# Mutating a minibinder against the ATP phosphoribosyltransferase regulatory subunit

Our target was the ATP phosphoribosyltransferase regulatory subunit from Bacillaceae.

Target sequence: MFLPAGSRDLTGRQLVNRVAIYEKFQSVVNLRNYQAIETPVIEYSTTFTNPYAGMTLKKMLKWFDEEGEIEVLRPDWTIAVARALANQQSNQQKWAYAGSVFKKDHAGVESHQAGIEIIRTPGLFGEYESLFTAVRFLRELGLQQYSIELGHTEIFETFISSLKLDEAAASQIRQAMHDKRKDEVYRLVKETGNEETAEAVAALADAFGGTAILDKFAGEWENNSKLLPVIQELQQLAAALEELGQDVIVDLGRVKQLPYYNGAMFRGFLADSGAECFSGGRYDELYEQFGGKMSAVGLAFDMDVLATALPAPEKQERICLLTDEKGLIAAEALRYKYPDAVVDVRTEATAENYDRVYKVVQSGEGYEVVEK

Starting binder: SLLKEIRKNILDDMEQTAKDIKEQEKKVKKAEKEYKEDGGDESEKKLKKARRELKSLQKRYVYLNIRLLQVRKKM

Computed backbone of the complex, before any changes:
């Protein structure tokens, strides 16, 4: 009984929880006018590796088809949904999905996501609606101890774009910023010959905390026509989340996790484990590869993280109807007397625990249950 | 290793942030006393600002702890 590396069968609490979480997700998004979409698992690699999407082939599960094209297992839902929606003749704004993505990762090759994509989103509507949907969903799950992190791609990217670096150099600085290696960020930027920019970018590595940091940087950037509006946008999002009673953290040194993000970014972290239970952001330029312009915001939940975080589901009453073969038809009819219970029918006694056990016995011309 | 460097930086920042929180708590207590004694608009503004700064430091500590947990899991 062998599986390829990174593959596993799932049973027990983890699977039970993931099914329940998915059902709750569907209920929440259905009541908010999201429509379901499912894209194929198998896609062409160029859907994800093109300049607008910006993914690399290295970690994808891939093969050559008979025509010499590279096919992949879907590594990203947002790009796949964008491909599908680009050809739709629909006014539907809000879309929801659930299913696996596949990437070679030290944690495994298959992960389970549920997520939303909101297209044609004027102003901050997509950010508000996606975050409000996330808050509602997490509350319906009963999760209370989590924080919402806010960031924006334009802060770091504004400074880095002025340096006119090749992508390898920019990627190296992004990784150092992601790791909050302030001295390394300073060193790498200073090597480009611009010490003032090196100081400014390195300061972003410390620019995180509560929402008061937004007021500080609104003051520092009051005459910066590019960055002041970005800070004001974050102030609006943070204020809305605080109005809903949410714990908000700001990180102005946030760098884009996904190449196609071009605006606000947000994540949810579980307080007790530090695990990222959702992530999302604005991606206004992804649809341009299909000849159109379409503003968009997306948000995806890590269903595996959520399944781990939830307690076992509440236990229903478990009833056993014990019968011989002659009573099986009667037991089938009788089980529906217990519509709120888990009802098992067995022909042999077992050590398995039930809350109640009944025998199905012949009584006259019919059958009835008697408590064992 | 790089993960050990990142962890050390987080722990150092957490230690400094904890010191900053204690200092800011003292500033909040001072501002509370001043507002309680005079009740004016200026003392109220100082108190709100001090409390907002304390909350920001507390959120910084929460974020650092989240990052520490994530780094420890990779090790």
């Amino acid at each position: 009984m062998f599986l390829p590396a990174g593959s596993r069968d799932l049973t027990g609490r983890q699977l039970v929880n993931r099914v329940a979480i998915y059902e709750k997700f569907q209920s929440v998004v259905n009541l908010r006018n999201y429509q379901a979409i499912e894209t194929p698992v198998i896609e062409y690699s160029t859907t994800f590796t093109n300049p607008y999407a910006g993914m690399t082939l290295k970690k994808m599960l891939k093969w050559f088809d008979e025509e010499g094209e590279i096919e992949v297992l879907r590594p990203d839902w947002t790009i796949a949904v964008a491909r599908a929606l680009a050809n739709q003749q629909s006014n539907q704004q809000k879309w929801a999905y659930a299913g696996s993505v596949f990437k070679k990762d030290h944690a495994g090759v298959e992960s389970h996501q549920a997520g939303i994509e909101i297209i044609r989103t004027p102003g901050l509507f997509g950010e508000y609606e996606s975050l409000f949907t996330a808050v509602r969903f997490l509350r319906e799950l009963g999760l209370q101890q989590y924080s919402i992190e806010l960031g924006h791609t334009e802060i770091f990217e504004t400074f880095i774009s002025s340096l006119k670096l090749d992508e390898a150099a920019a990627s190296q600085i992004r990784q150092a910023m992601h790791d909050k290696r302030k001295d390394e960020v300073y060193r790498l930027v200073k090597e480009t010959g611009n010490e003032e920019t090196a100081e400014a970018v390195a300061a972003l590595a410390d620019a995180f905390g509560g929402t008061a940091i937004l007021d500080k940087f609104a003051g520092e950037w009051e005459n910066n026509s590019k960055l002041l509006p970005v800070i004001q946008e974050l102030q609006q999002l943070a204020a809305a989340l605080e109005e809903l009673g949410q714990d908000v953290i700001v990180d102005l040194g946030r760098v884009k996790q996904l190449p196609y993000y071009n605006g606000a970014m947000f994540r949810g972290f579980l307080a007790d484990s530090g695990a990222e239970c959702f992530s999302g952001g604005r991606y206004d330029e992804l649809y341009e590869q299909f000849g159109g312009k379409m503003s968009a915001v997306g948000l995806a939940f890590d269903m595996d993280v959520l399944a781990t975080a939830l307690p076992a589901p509440e236990k229903q009453e478990r009833i056993c109807l014990l019968t011989d073969e002659k009573g099986l038809i009667a037991a089938e009819a009788l089980r529906y007397k217990y519509p709120d219970a888990v009802v098992d029918v067995r022909t042999e006694a077992t050590a398995e625990n039930y809350d109640r056990v009944y025998k199905v016995v012949q009584s006259g011309e019919g059958y009835e249950v008697v408590e064992k | 290793s790089l993960l050990k460097e990142i962890r050390k930086n987080i722990l150092d920042d957490m230690e400094q942030t904890a010191k900053d929180i204690k200092e800011q708590e003292k500033k909040v207590k001072k501002a509370e006393k001043e507002y309680k004694e005079d009740g004016g608009d200026e003392s109220e503004k100082k108190l709100k600002k001090a409390r907002r700064e304390l909350k920001s430091l507390q959120k910084r500590y929460v974020y650092l702890n989240i990052r520490l947990l994530q780094v420890r899991k990779k090790m």

Every structure and binding outcome here came from computation, and none was measured.

## Around target residues F269 and F208

Let's begin with L2Y/I66F. On the binder's first helix, L2 rested against the target's R181, and on its second, I66 lay against the target's F269 and G274. This mutant was predicted to weaken binding. Y2 kept R181 and hydrogen-bonded to target D179, while F66 added target S147 and A271. Elsewhere, binder K59 and L69 lost some packing. The rings may have shifted the fit, but we could not blame either alone, and the starting binder remained the parent sequence.

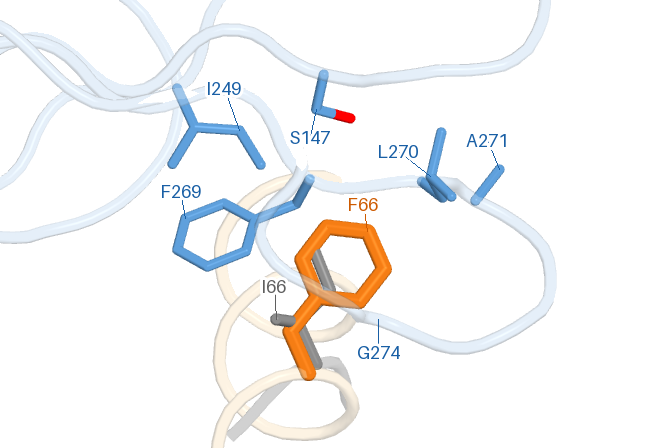
I66F, with the old side chain in gray, the new one in orange, and target residues including S147, F269, A271 and G274 in blue. These views use one predicted model apiece and draw its polar contacts as dashes; the text counts only contacts that most of the models share.

What about I66L alone, at that same contact with target F269 and G274? Predicted affinity was far lower. No reliable binding arrangement emerged, leaving no contacts to inspect. Since leucine and isoleucine are isomers, the site probably depended on the side chain's shape.

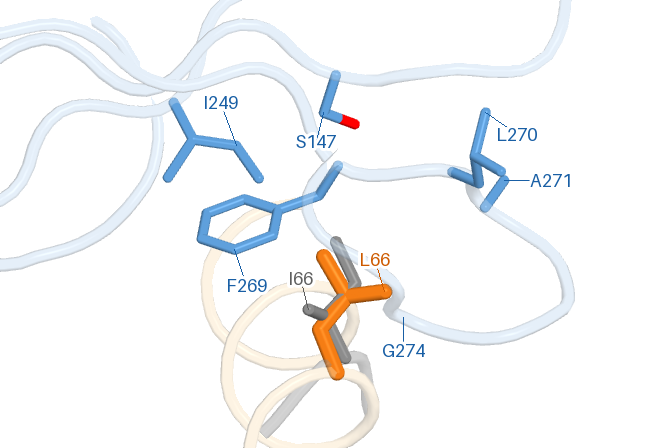
I66L beside target residues I249, F269 and G274.

L64S replaced a leucine lying against the target's F208 with a small, polar serine. It was predicted to be harmless, though it brought no gain and was not kept. Serine only grazed F208, suggesting that leucine's contact contributed little.

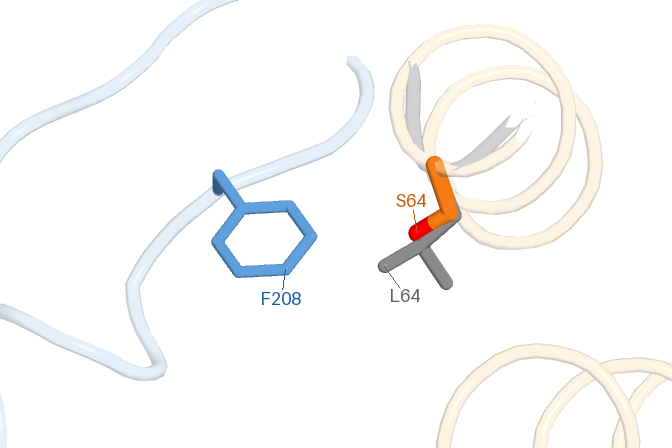
L64S next to target residue F208.

Next came R67H, changing an arginine that hydrogen-bonded to the backbone of target D179 and leaned on K180. Predicted affinity hardly moved, and R67 stayed. Histidine lost the hydrogen bond and just brushed K180, so those interactions appeared dispensable.

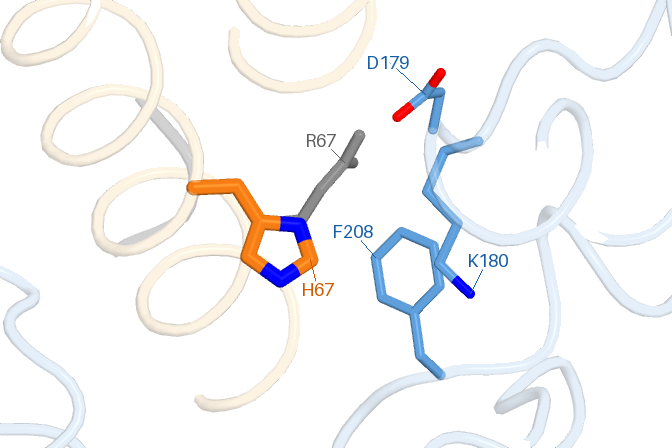
R67H near target residues D179, K180 and F208.

With L64H, a polar ring took leucine's place against target F208. This was predicted to destabilize the complex. Histidine still met F208, and binder K59 picked up target I249, but binder E5 lost its salt bridge to target R181. Since serine had been tolerated, the ring's shape seemed a likelier cause than its polarity.

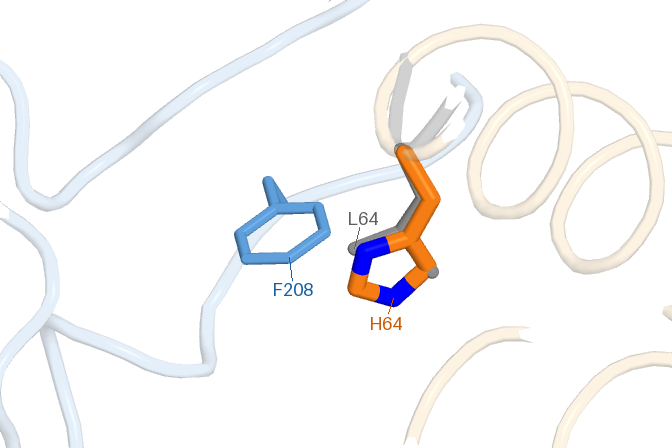
L64H alongside target residue F208.

I6N/L69Y altered both helices, where I6 touched target D179 and L69 touched target S273 and G274. The pair was predicted to be harmful. N6 made only glancing contact with D179 and R181, while Y69 kept leucine's partners and added A275. Lost packing at position 6 may have outweighed that addition, but the mutations were not tested separately. Neither was kept.

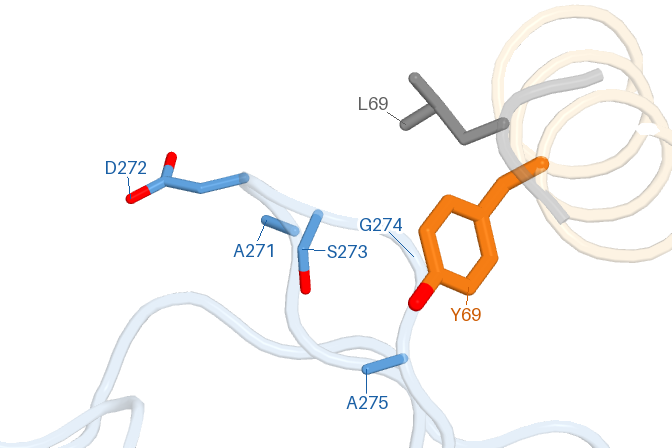
L69Y by the target loop from A271 to A275.

Now consider R60I. The arginine formed a salt bridge with target D206, hydrogen-bonded to the backbones of D206 and F208, and lay against F208. The mutation was predicted to weaken binding severely, and the binder could not be placed with confidence. Isoleucine's side chain has neither charge nor hydrogen-bond donors, so it probably removed a polar anchor.

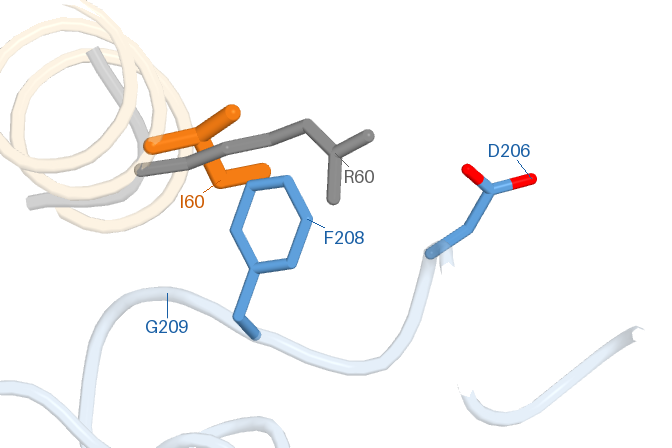
R60I with target residues D206, F208 and G209.

Y63H shrank a ring that sat among the target's E149, F208, I249 and D251 and hydrogen-bonded to both acids. Predicted affinity fell sharply. Histidine preserved the hydrogen bonds and still touched F208 and I249, but no longer packed against the acids. Apparently, tyrosine's fuller fit mattered beyond its hydrogen bonding.

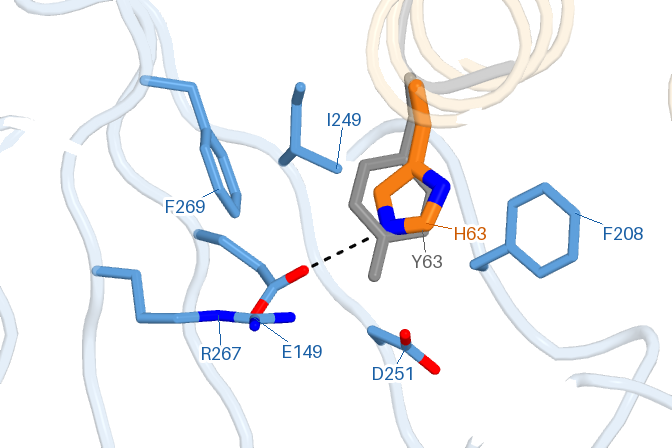
Y63H among target residues E149, F208, I249 and D251.

L64W put a large aromatic where leucine met target F208. It was predicted to be very harmful, with no trustworthy model of the complex. Taken with serine and histidine, this suggested that position 64 had little room for rings. The parent sequence was still the starting binder.

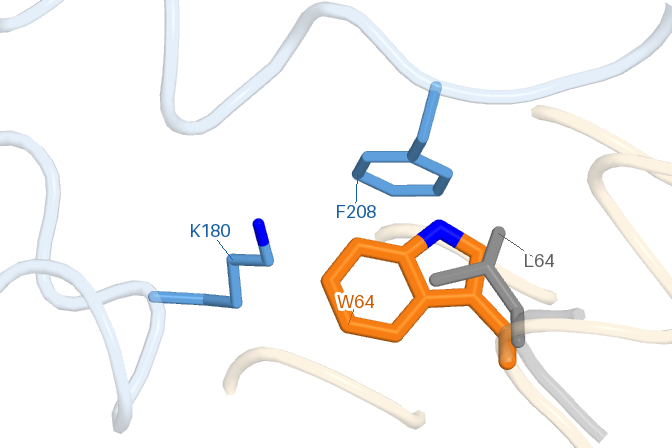
L64W near target residues K180 and F208.

## Along the target from D206 to D215

R52K conserved a positive charge. The arginine hydrogen-bonded to the backbone and side chain of target T211, touched A212 and formed a salt bridge with D215. The mutation was predicted to strengthen binding, and this mutant became the parent sequence. Lysine kept the salt bridge and lay against T211 and A212 without the hydrogen bonds. Perhaps its slimmer tip fitted more easily, but the contacts did not explain the gain.

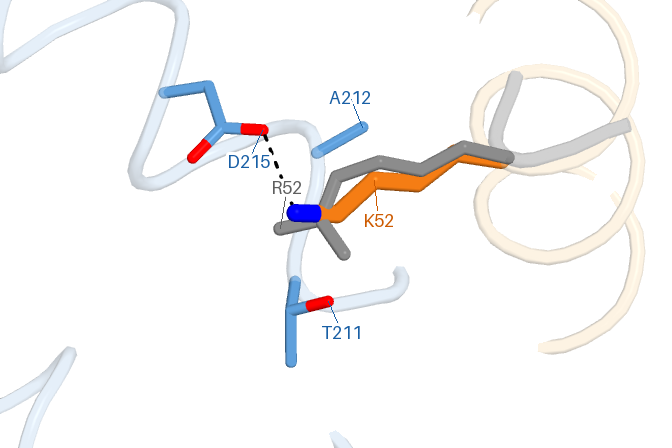
R52K beside target residues T211, A212 and D215.

On that background came S56H/L69M. S56 touched target G210 and hydrogen-bonded to its backbone, while L69 rested on target S273 and G274. Together they were predicted to stabilize the complex, and both were carried forward. H56 retained the G210 interactions and spread onto G209, A212 and I213, and M69 extended to D272. Binder K59 also traded packing against target D247 for a hydrogen bond to the V248 backbone. Broader coverage might have helped, although this mutant could not tell us at which site.

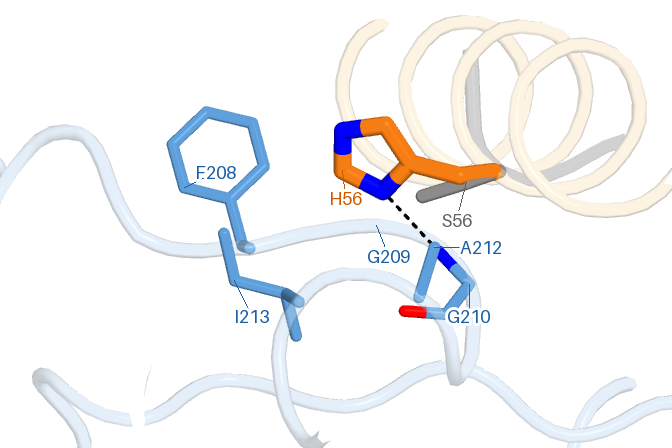
S56H with target residues G209, G210, A212 and I213.

D13R reversed a charge on the first helix, where the aspartate sat close to the target's D206. It was predicted to be helpful and joined the parent sequence. R13 formed a salt bridge with D206 and hydrogen-bonded to the backbones of K180 and A205. Binder K59 and R60 lost their bonds to the V248 and F208 backbones, respectively, while binder R67 reached the backbone of target H178, near the positive K180 and R267. Turning repulsion into attraction at D206 probably outweighed any cost of those shifts.

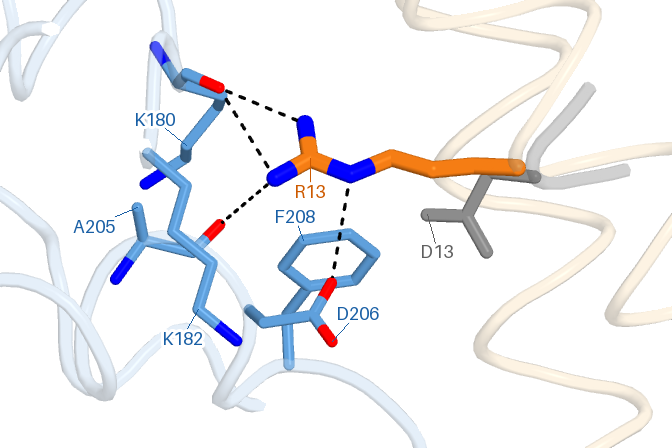
D13R near target residues K180, A205 and D206.

## Beside target residues D247 and I249

K59M removed the charge from a residue that lay along target G209 and G210 and formed a salt bridge with D247. Predicted affinity was higher, giving us a new parent sequence. Methionine nestled against G210, D247 and the hydrophobic I249, while binder K55 took over the salt bridge. Binder R60 also recovered its bond to the F208 backbone. The likely benefit was added nonpolar packing with D247 still paired.

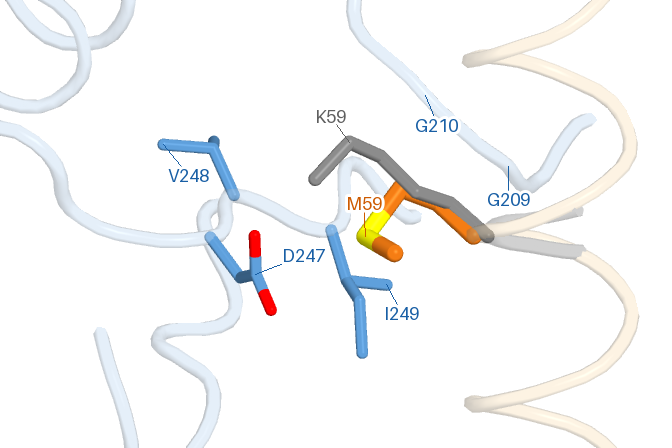
K59M among target residues G210, D247 and I249.

## The target loops at K180 and G210

R67L replaced an arginine that now hydrogen-bonded to the backbone of target H178, touched K180 and sat near the like-charged R267. It was predicted to be harmless but no better, so the parent sequence stood. Leucine scarcely reached K180. Losing a hydrogen bond and relieving a repulsion may have cancelled out, or neither mattered much.

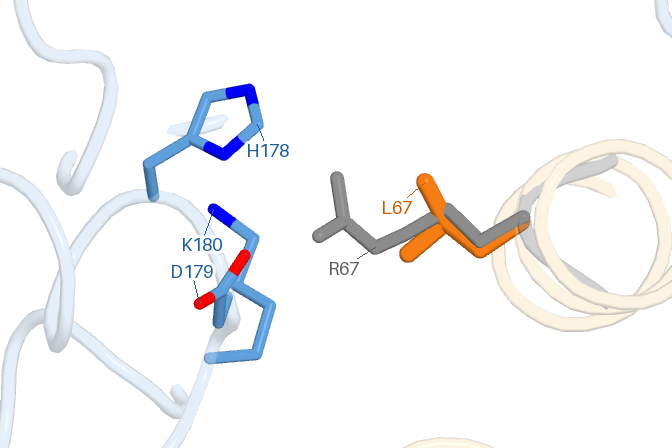
R67L beside target residues H178, D179 and K180.

R67Q put a neutral amide in place of that same arginine at target H178 and K180. Predicted affinity was essentially unchanged, and R67 again stayed. Glutamine skimmed K180 and F208, and binder M69 lost touch with target D272. With histidine, leucine and glutamine all tolerated, position 67 appeared to contribute little.

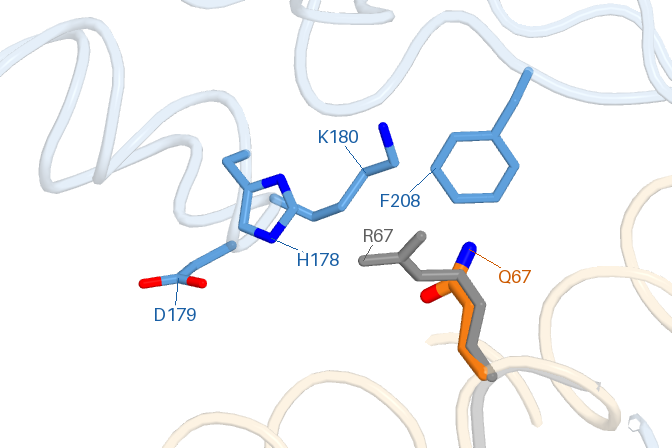
R67Q with target residues H178, K180 and F208.

H56S restored the original serine, removing a histidine that touched target G209, G210, A212 and I213 and hydrogen-bonded to the G210 backbone. The complex was predicted to be about as stable, and H56 was retained. Serine touched G210 and A212 and hydrogen-bonded to both backbones, while binder R60 gained contact with target G209. These interactions may have compensated for the ring. Alternatively, L69M may have supplied the earlier pair's gain, though the background had since changed.

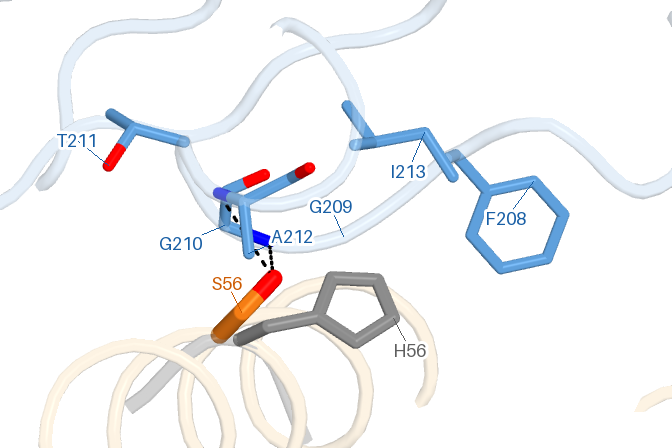
H56S along the target segment from F208 to I213.

## The whole interface

The best design carried D13R/R52K/S56H/K59M/L69M. Its interface was modelled with confidence, and its predicted affinity was far higher than the starting binder's.

Final binder: SLLKEIRKNILDRMEQTAKDIKEQEKKVKKAEKEYKEDGGDESEKKLKKARKELKHLQMRYVYLNIRLMQVRKKM

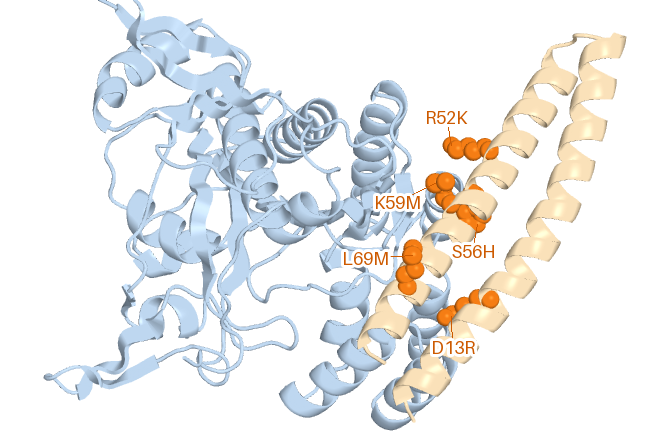
The final complex, with the target in pale blue, the binder in pale orange, and side chains that differ from the start as orange spheres.

So what did this target want from a binder? At the core, the predictions favored arginine at binder position 60 for target D206 and the nearby backbone, tyrosine at 63 among E149, F208, I249 and D251, and isoleucine at 66 against F269 and G274.

Around that core, they favored positive residues facing the target's acids: R13 for D206 and K52 for D215, with K55 pairing with D247 once a nonpolar M59 reached I249. Methionine suited binder position 69, although its evidence came from a double mutant. Position 56 accepted histidine or serine, and position 67 tolerated every replacement tried.

The predictions argued against an acid facing target D206, rings at binder position 64, and the replacements tried at 60, 63 and 66, even one as modest as isoleucine to leucine.